Binding a hydrophobic site with a charged rim on an SRPBCC family protein

This site on an SRPBCC family protein from Bacillota poses a twofold chemical problem. Its helices and strands present nonpolar side chains, while acidic and basic groups lie close together along its edge. A partner, here a 74-residue minibinder, has to accommodate both.

Target sequence: MSWESEMTIHANIETVWQLFTEENMQRIMPQVVAHKLVSTDPITRTNIYEETYAEGKREETYLLTEIILLDTPTEKHKSFDFTIAKMIHSMGEFQLKKITDTETLFIYRGKNEGVNFLGKTMLKIGSQKKNDEVVENFVQLVKKEAEKDEMKKSSE

Starting binder: MTRKELIDKMSDRFPPHADDFREAFEEMEESGDDLFDLGDRELWNKMRFAFAFILSISEEDYFSDDDFDDEDDE

Folding the sequences together gives this model.
């Protein structure tokens, strides 16, 4: 199952990018209840996090690999992947492109793949429509949080 | 409860797809997938998590906390 969504955010590219840091991640991913850096390799720009994701009363903890592909004043790009519940390999990319000092294009793309027959079976019965709603809600939350932070900067 | 009884119980929670799930469990058992190294309760809970995560539904409509005698047993 795959997705791609994009949105123009009325905030500076650095304001948007800062939401994807360890200290701000839960603001845009409230189901991520832990996201702790456990190693970093500056040569490959690869970070490993121990992350815990909550679904109701249940949690799963896994290692997440993050690669910083690009970090310039006009473009940001990182990828991530992890295997959750021993069944699903999830991967995605966050890309930001500067439009103006107060406008940023945010692009989110990703996919889920089954790592075994059980995971593949679950994805076969999954709803693309429901997944697209989850993706859109996430992108809207990123926009909301970034624009909130940008307005605070403007009032100073 | 036997492991086979657990697998049947999990598969039969999804009547339109019960045969698909049963086939998936059989393939994983033949291949020796290490998911089957989990205890019965842990496997059950991992299925419930995966349902919520993948299907974006309330897994409590399909599973019950009362399906096991004791949640703290091995």
């Amino acid at each position: 199952m795959s997705w791609e969504s994009e949105m123009t955010i009325h905030a500076n590219i650095e304001t948007v990018w800062q939401l994807f840091t360890e200290e701000n991640m839960q603001r845009i991913m409230p189901q991520v209840v832990a996201h702790k850096l456990v190693s970093t390799d500056p040569i490959t720009r690869t970070n490993i996090y121990e992350e815990t994701y909550a679904e109701g009363k249940r949690e799963e903890t896994y290692l997440l690999t993050e690669i910083i592909l690009l970090d310039t004043p006009t473009e940001k790009h990182k990828s991530f992947d992890f295997t959750i519940a021993k069944m699903i390999h999830s991967m995605g990319e966050f890309q930001l492109k500067k439009i103006t000092d107060t406008e940023t294009l945010f692009i989110y793309r990703g996919k889920n793949e089954g790592v075994n027959f059980l995971g593949k079976t679950m994805l076969k019965i999954g709803s693309q429509k429901k997944n697209d709603e989850v993706v859109e809600n996430f992108v809207q939350l990123v926009k909301k949080e970034a624009e909130k932070d940008e307005m605070k900067k403007s009032s100073e | 409860m036997t492991r086979k009884e657990l697998i049947d119980k999990m598969s039969d929670r999804f009547p339109p797809h019960a045969d698909d799930f049963r086939e998936a469990f059989e393939e994983m058992e033949e291949s020796g997938d290490d998911l089957f190294d989990l205890g019965d309760r842990e496997l059950w809970n991992k299925m419930r998590f995966a349902f919520a995560f993948i299907l974006s539904i309330s897994e409590e409509d399909y599973f019950s906390d009362d399906d096991f005698d004791d949640e703290d047993d091995e």

All structures and binding outcomes here come from computed models of the interface, and none is measured. Substitutions are always in the binder, and target residues are identified as such.

1. F25L changes a helix 2 ring that touches target L118, and R48Q removes a helix 3 charge beside target R58. Predicted binding drops sharply from that of the starting design. L25 only grazes the leucine, while Q48 still meets the arginine. Lost nonpolar contact may outweigh any relief of repulsion.

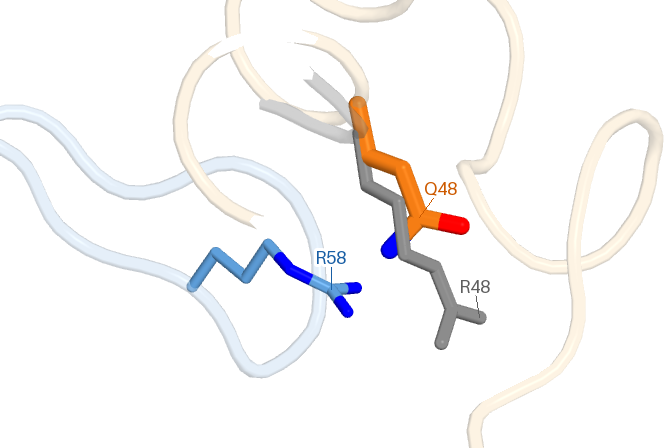
R48Q beside target R58, with the old side chain gray, the new one orange and target residues blue. The close-ups each come from a single predicted structure, whose polar contacts are dashed; a bond that most other predictions lack is treated as absent in the text.

2. M47D and F51I alter helix 3, where both original residues touch target M122 and M47 also reaches target L118. The pair leaves a much weaker predicted binder, with no reliable placement on the target. Burying an aspartate against nonpolar groups is a plausible cause.

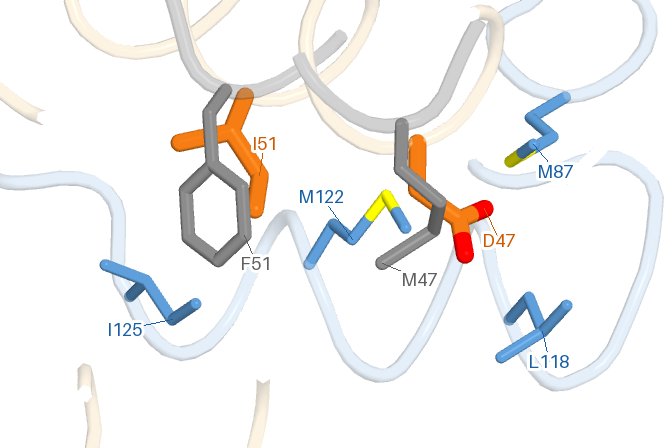
M47D and F51I with target M87, L118, M122 and I125.

3. F21R replaces a ring lying against target L118, T121, M122 and I125, and E27P replaces a neighbor of target F117. Together they are predicted to disfavor binding strongly. The binder's position becomes uncertain. Arginine probably suits the nonpolar patch poorly, and proline may disrupt helix 2.

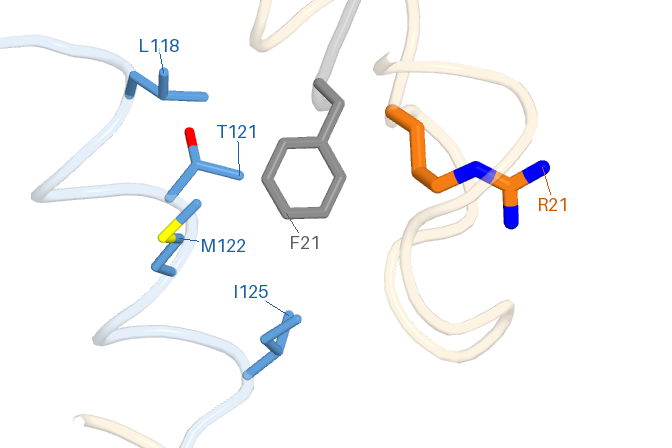
F21R laid onto the earlier design's pose, with target L118, T121, M122 and I125.

4. F51A trims a ring touching target M122, and E59S removes a loop's salt bridge to target R58. In their presence, modelled binding appears enhanced, and both are carried forward. A51 still touches the methionine, S59 brushes target E55, and binder F53 gains target F82 and I88. A smaller residue at 51 may let helix 3 settle against the strands.

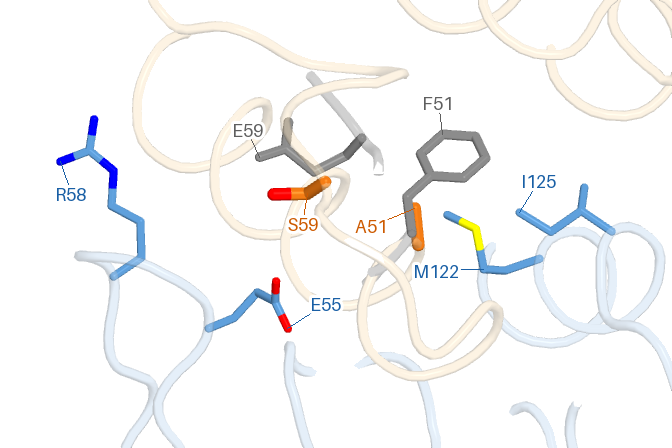
F51A and E59S with target E55, R58, M122 and I125.

5. F21Y adds a hydroxyl to the ring on the target's L118 to I125 helix, and R48I replaces the arginine beside target R58. The variant is expected to fall short of the best design so far. I48 retains its neighbor, but Y21 keeps only target T121, suggesting poorer coverage of that helix.

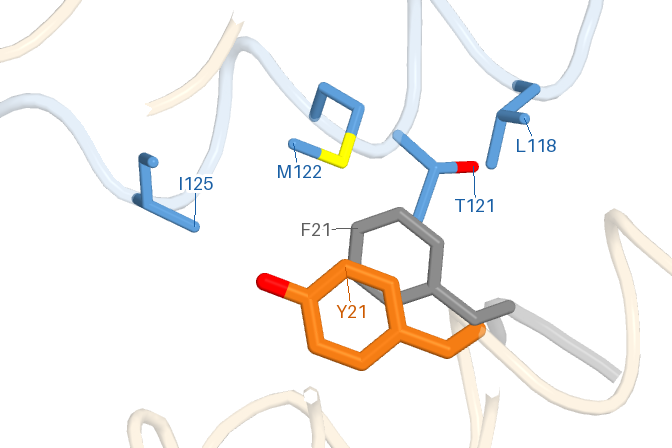
F21Y with target L118, T121, M122 and I125.

6. F21Y, on the same target helix, is paired with L35Y, at a loop leucine touching target K86 and M87. Predicted binding falls steeply. Target L118 loses contact with residue 21 and gains Y35, while binder M47 leaves target M122. The larger side chains may disturb the packing around them.

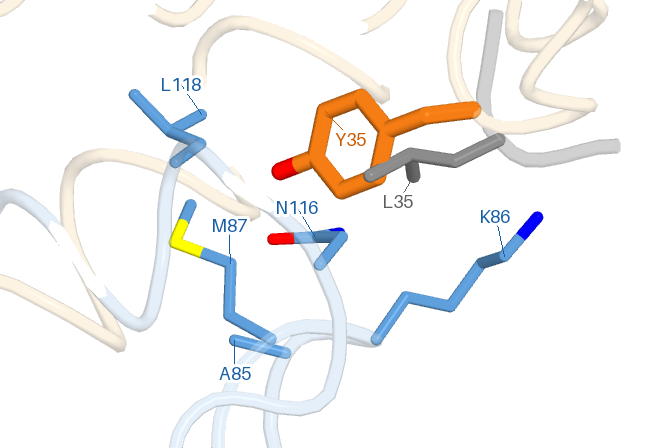
L35Y with target A85, K86, M87, N116 and L118.

7. D20T removes a helix 2 salt bridge to target K124, while L35Y again enlarges the neighbor of target K86 and M87. The result is a weaker predicted binder. T20 meets target T121, and Y35 adds target L118. These contacts apparently fail to repay the lost ion pair or the added bulk.

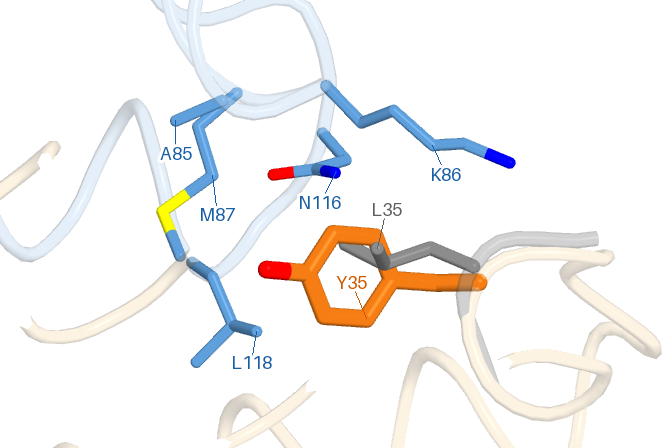
L35Y among target A85, K86, M87, N116 and L118.

8. L35A shortens the leucine on target K86 and M87, and S56A changes a loop serine that skims target K130 and V134. Jointly they appear to disfavor binding in the model. A56 rests against the valine, but A35 loses the methionine, a nonpolar contact that may need leucine's reach.

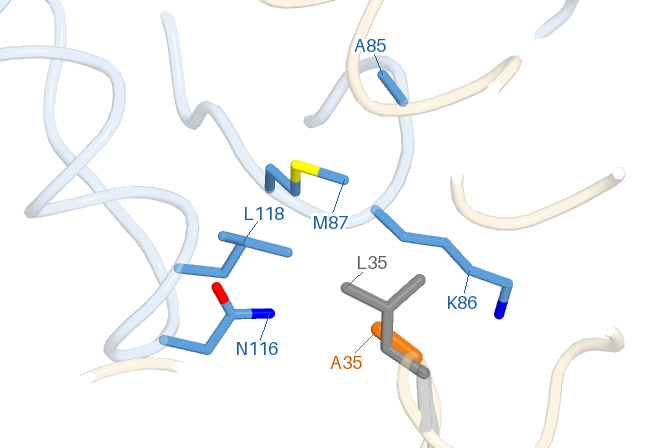
L35A with target A85, K86, M87, N116 and L118.

9. H17Q changes a loop contact with target I125, and A50L enlarges a helix 3 residue facing target M87 and M122. With both present, predicted binding is diminished. Q17 keeps its partner. L50 adds target A85 and I88, but binder F53 loses that isoleucine, so the leucine may crowd its neighbor aside.

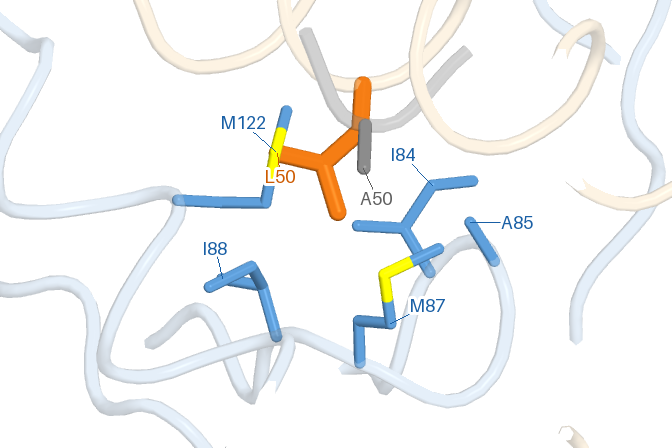
A50L with target I84, A85, M87, I88 and M122.

10. F21K replaces the ring on the target helix, and I54L reshapes a residue touching target I88, M122 and L123. The variant is expected to bind less well than the best design so far. L54 keeps those partners, whereas K21 only skims target L118, T121 and M122. Losing the ring seems the likelier cost.

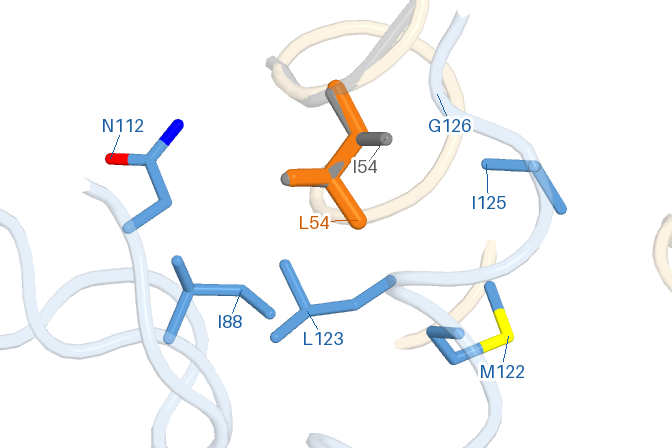
I54L with target I88, N112, M122, L123, I125 and G126.

11. A24I enlarges a helix 2 residue against target F117 and L118, and D65F removes a helix 4 salt bridge to target R58. Binding drops, according to the model. I24 adds target T121, but binder F25 and M28 lose contacts nearby, and F65 finds no steady partner. Either crowding or the missing charge could be responsible.

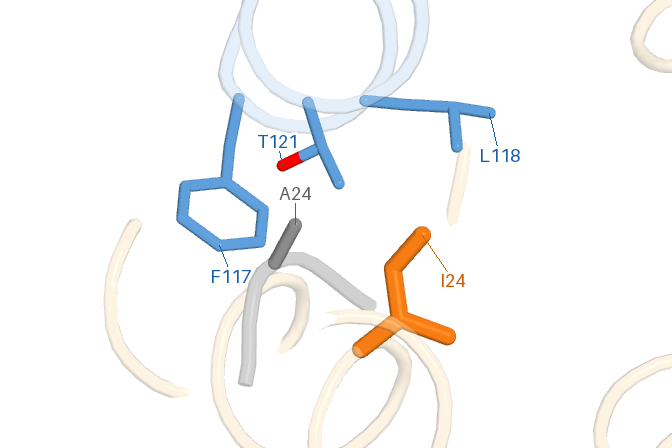
A24I with target F117, L118 and T121.

12. A51M restores bulk beside target M122, and I54L alters the branching against target I88, M122 and L123. They leave a weaker binder by prediction. Both positions keep their partners, L54 adds target N112, and binder K46 loses target K86. These small shifts do not clearly explain the result.

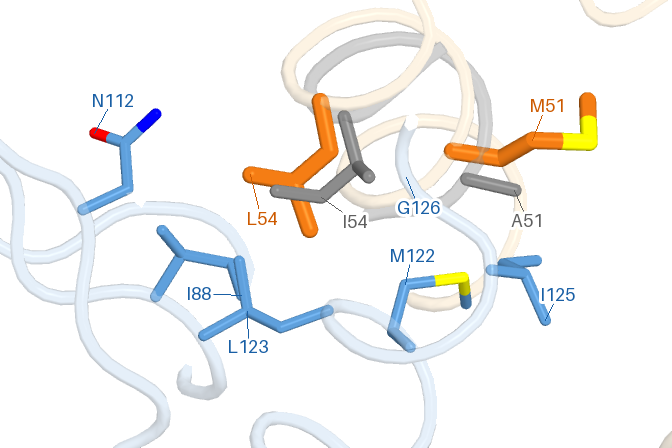
I54L and A51M with target I88, N112, M122, L123, I125 and G126.

13. F14Y modifies a loop ring resting on target I125, and S58A changes a serine in faint contact with target E55. As a pair, they are predicted to disfavor binding heavily. Neither new residue holds a steady contact. The cost of burying a hydroxyl may draw the ring away from the isoleucine.

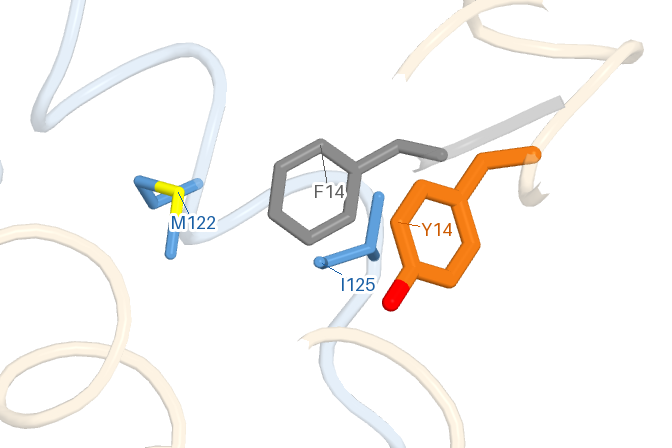
F14Y with target M122 and I125.

14. F21Y, at the ring on the target helix, accompanies A52E, at an alanine touching target E55. In their presence, computed binding is greatly diminished. Y21 retains all the phenylalanine's partners this time, while E52 puts one carboxylate beside another. Repulsion probably adds to any cost of the hydroxyl.

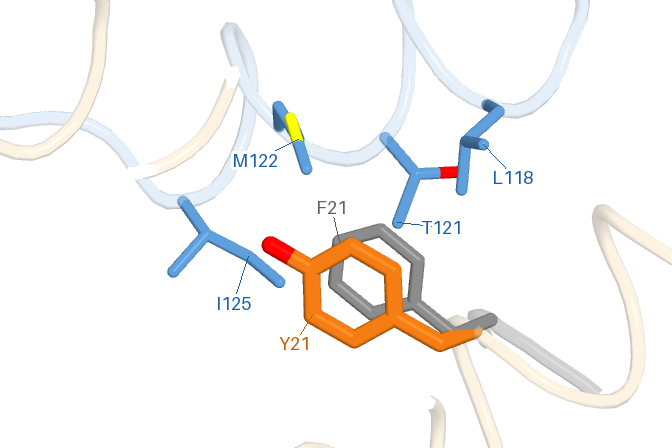
F21Y against target L118, T121, M122 and I125.

15. M28I changes a methionine spanning target N116, F117 and L118, and L55Y changes a leucine on target I125. The variant is expected to fall far short of the best design so far. I28 keeps only target L118. Y55 forms hydrogen bonds to the backbone of target M122 and G126, but binder A50 loses target M87 and M122. The new bonds apparently cannot offset the lost packing.

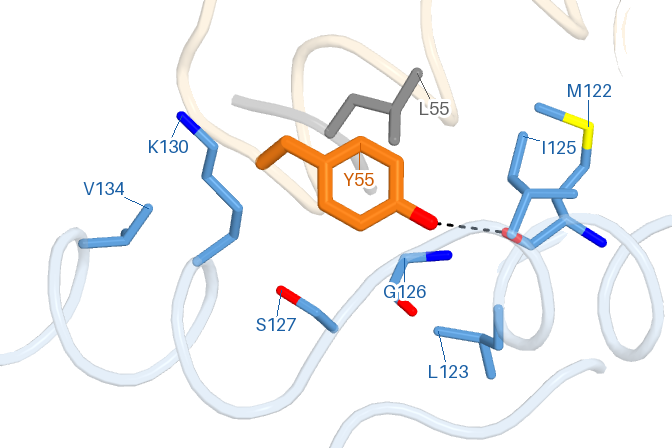
L55Y with target M122, I125, G126 and nearby residues.

16. L55Y again replaces the leucine on target I125, now with S56I at the serine grazing target K130 and V134. Modelled binding declines sharply. Y55 turns toward target K130, N131 and V134, while I56 takes over target I125. This exchange suggests that the added bulk rearranges the end of helix 3.

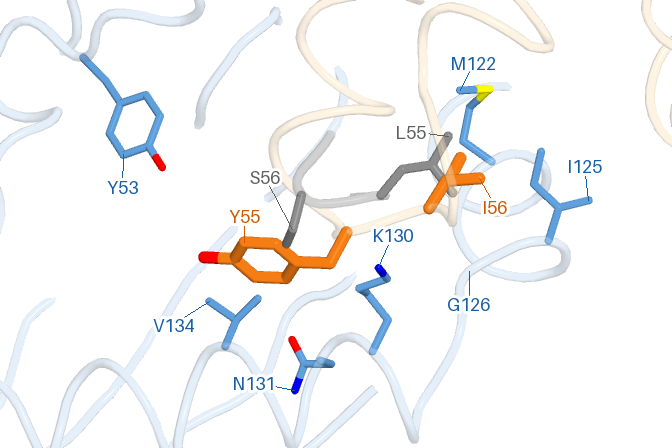
L55Y and S56I with target I125, K130, N131, V134 and nearby residues.

17. L35G removes the side chain on target K86 and M87, and F53G removes a ring set among target Y53, F82, I84, I88 and S90. The pair yields a far weaker predicted binder. G35 has no lasting contact, and G53 merely brushes target Y53 and E55. Uncovered nonpolar surface and a more flexible helix are both likely costs.

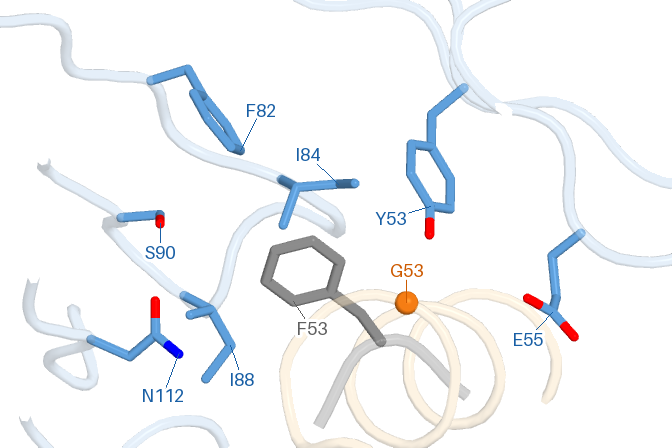
F53G with target Y53, E55, F82, I84, I88, S90 and N112.

18. K46E reverses the charge of a lysine that pairs with target E60 and touches target A85 and K86. F49R replaces a ring lying along target Y53, E55, R58, E59 and E60. Together they are predicted to favor binding, and both are kept. R49 takes over the salt bridge to target E60, E46 stays against target A85 and K86, and the binder's own E60 pairs with target R58. The charges probably match the rim better, although E46 forms no salt bridge.

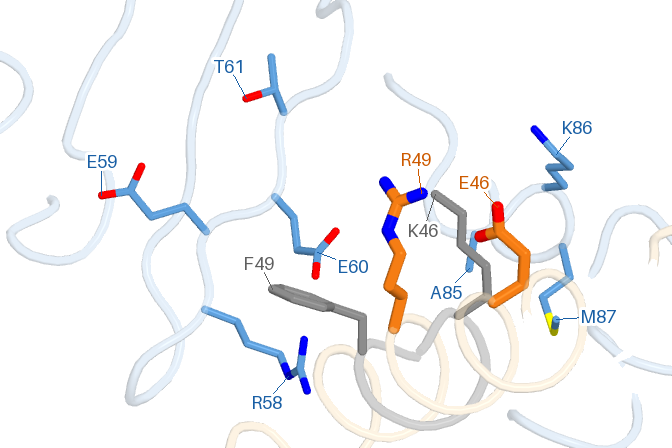
F49R and K46E with target R58, E60, A85, K86 and nearby residues.

The best design overall carries K46E, F49R, F51A and E59S. It is predicted to bind better than the starting design, and its interface is modelled with confidence.

Final binder: MTRKELIDKMSDRFPPHADDFREAFEEMEESGDDLFDLGDRELWNEMRRAAAFILSISSEDYFSDDDFDDEDDE

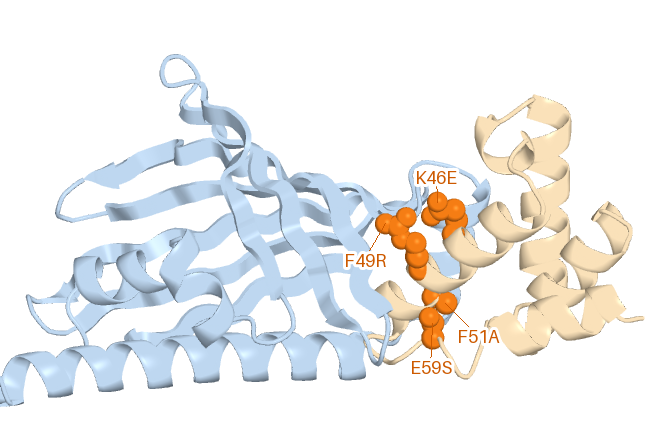
The final complex, with the target pale blue, the binder pale orange and the side chains that differ from the start as orange spheres.

Because substitutions come in pairs, preferences at single positions remain inferences. The predictions favor a nonpolar center: binder F14, F21, F25, M28, M47 and L55 cover the target helix from F117 to I125, F53 and I54 reach the strands around target I88, and L35 meets target M87. Alanine is favored at binder positions 24, 50, 51 and 52. At the rim, the models prefer arginine at 49 facing target E60, together with glutamate at 46 near target K86, and they favor keeping D20 and D65 paired with target K124 and R58. They disfavor charges or tyrosines in place of the central nonpolar residues, an acid beside target E55, the loss of the side chains at 35 and 53, and bulk that gains contacts at its neighbors' expense.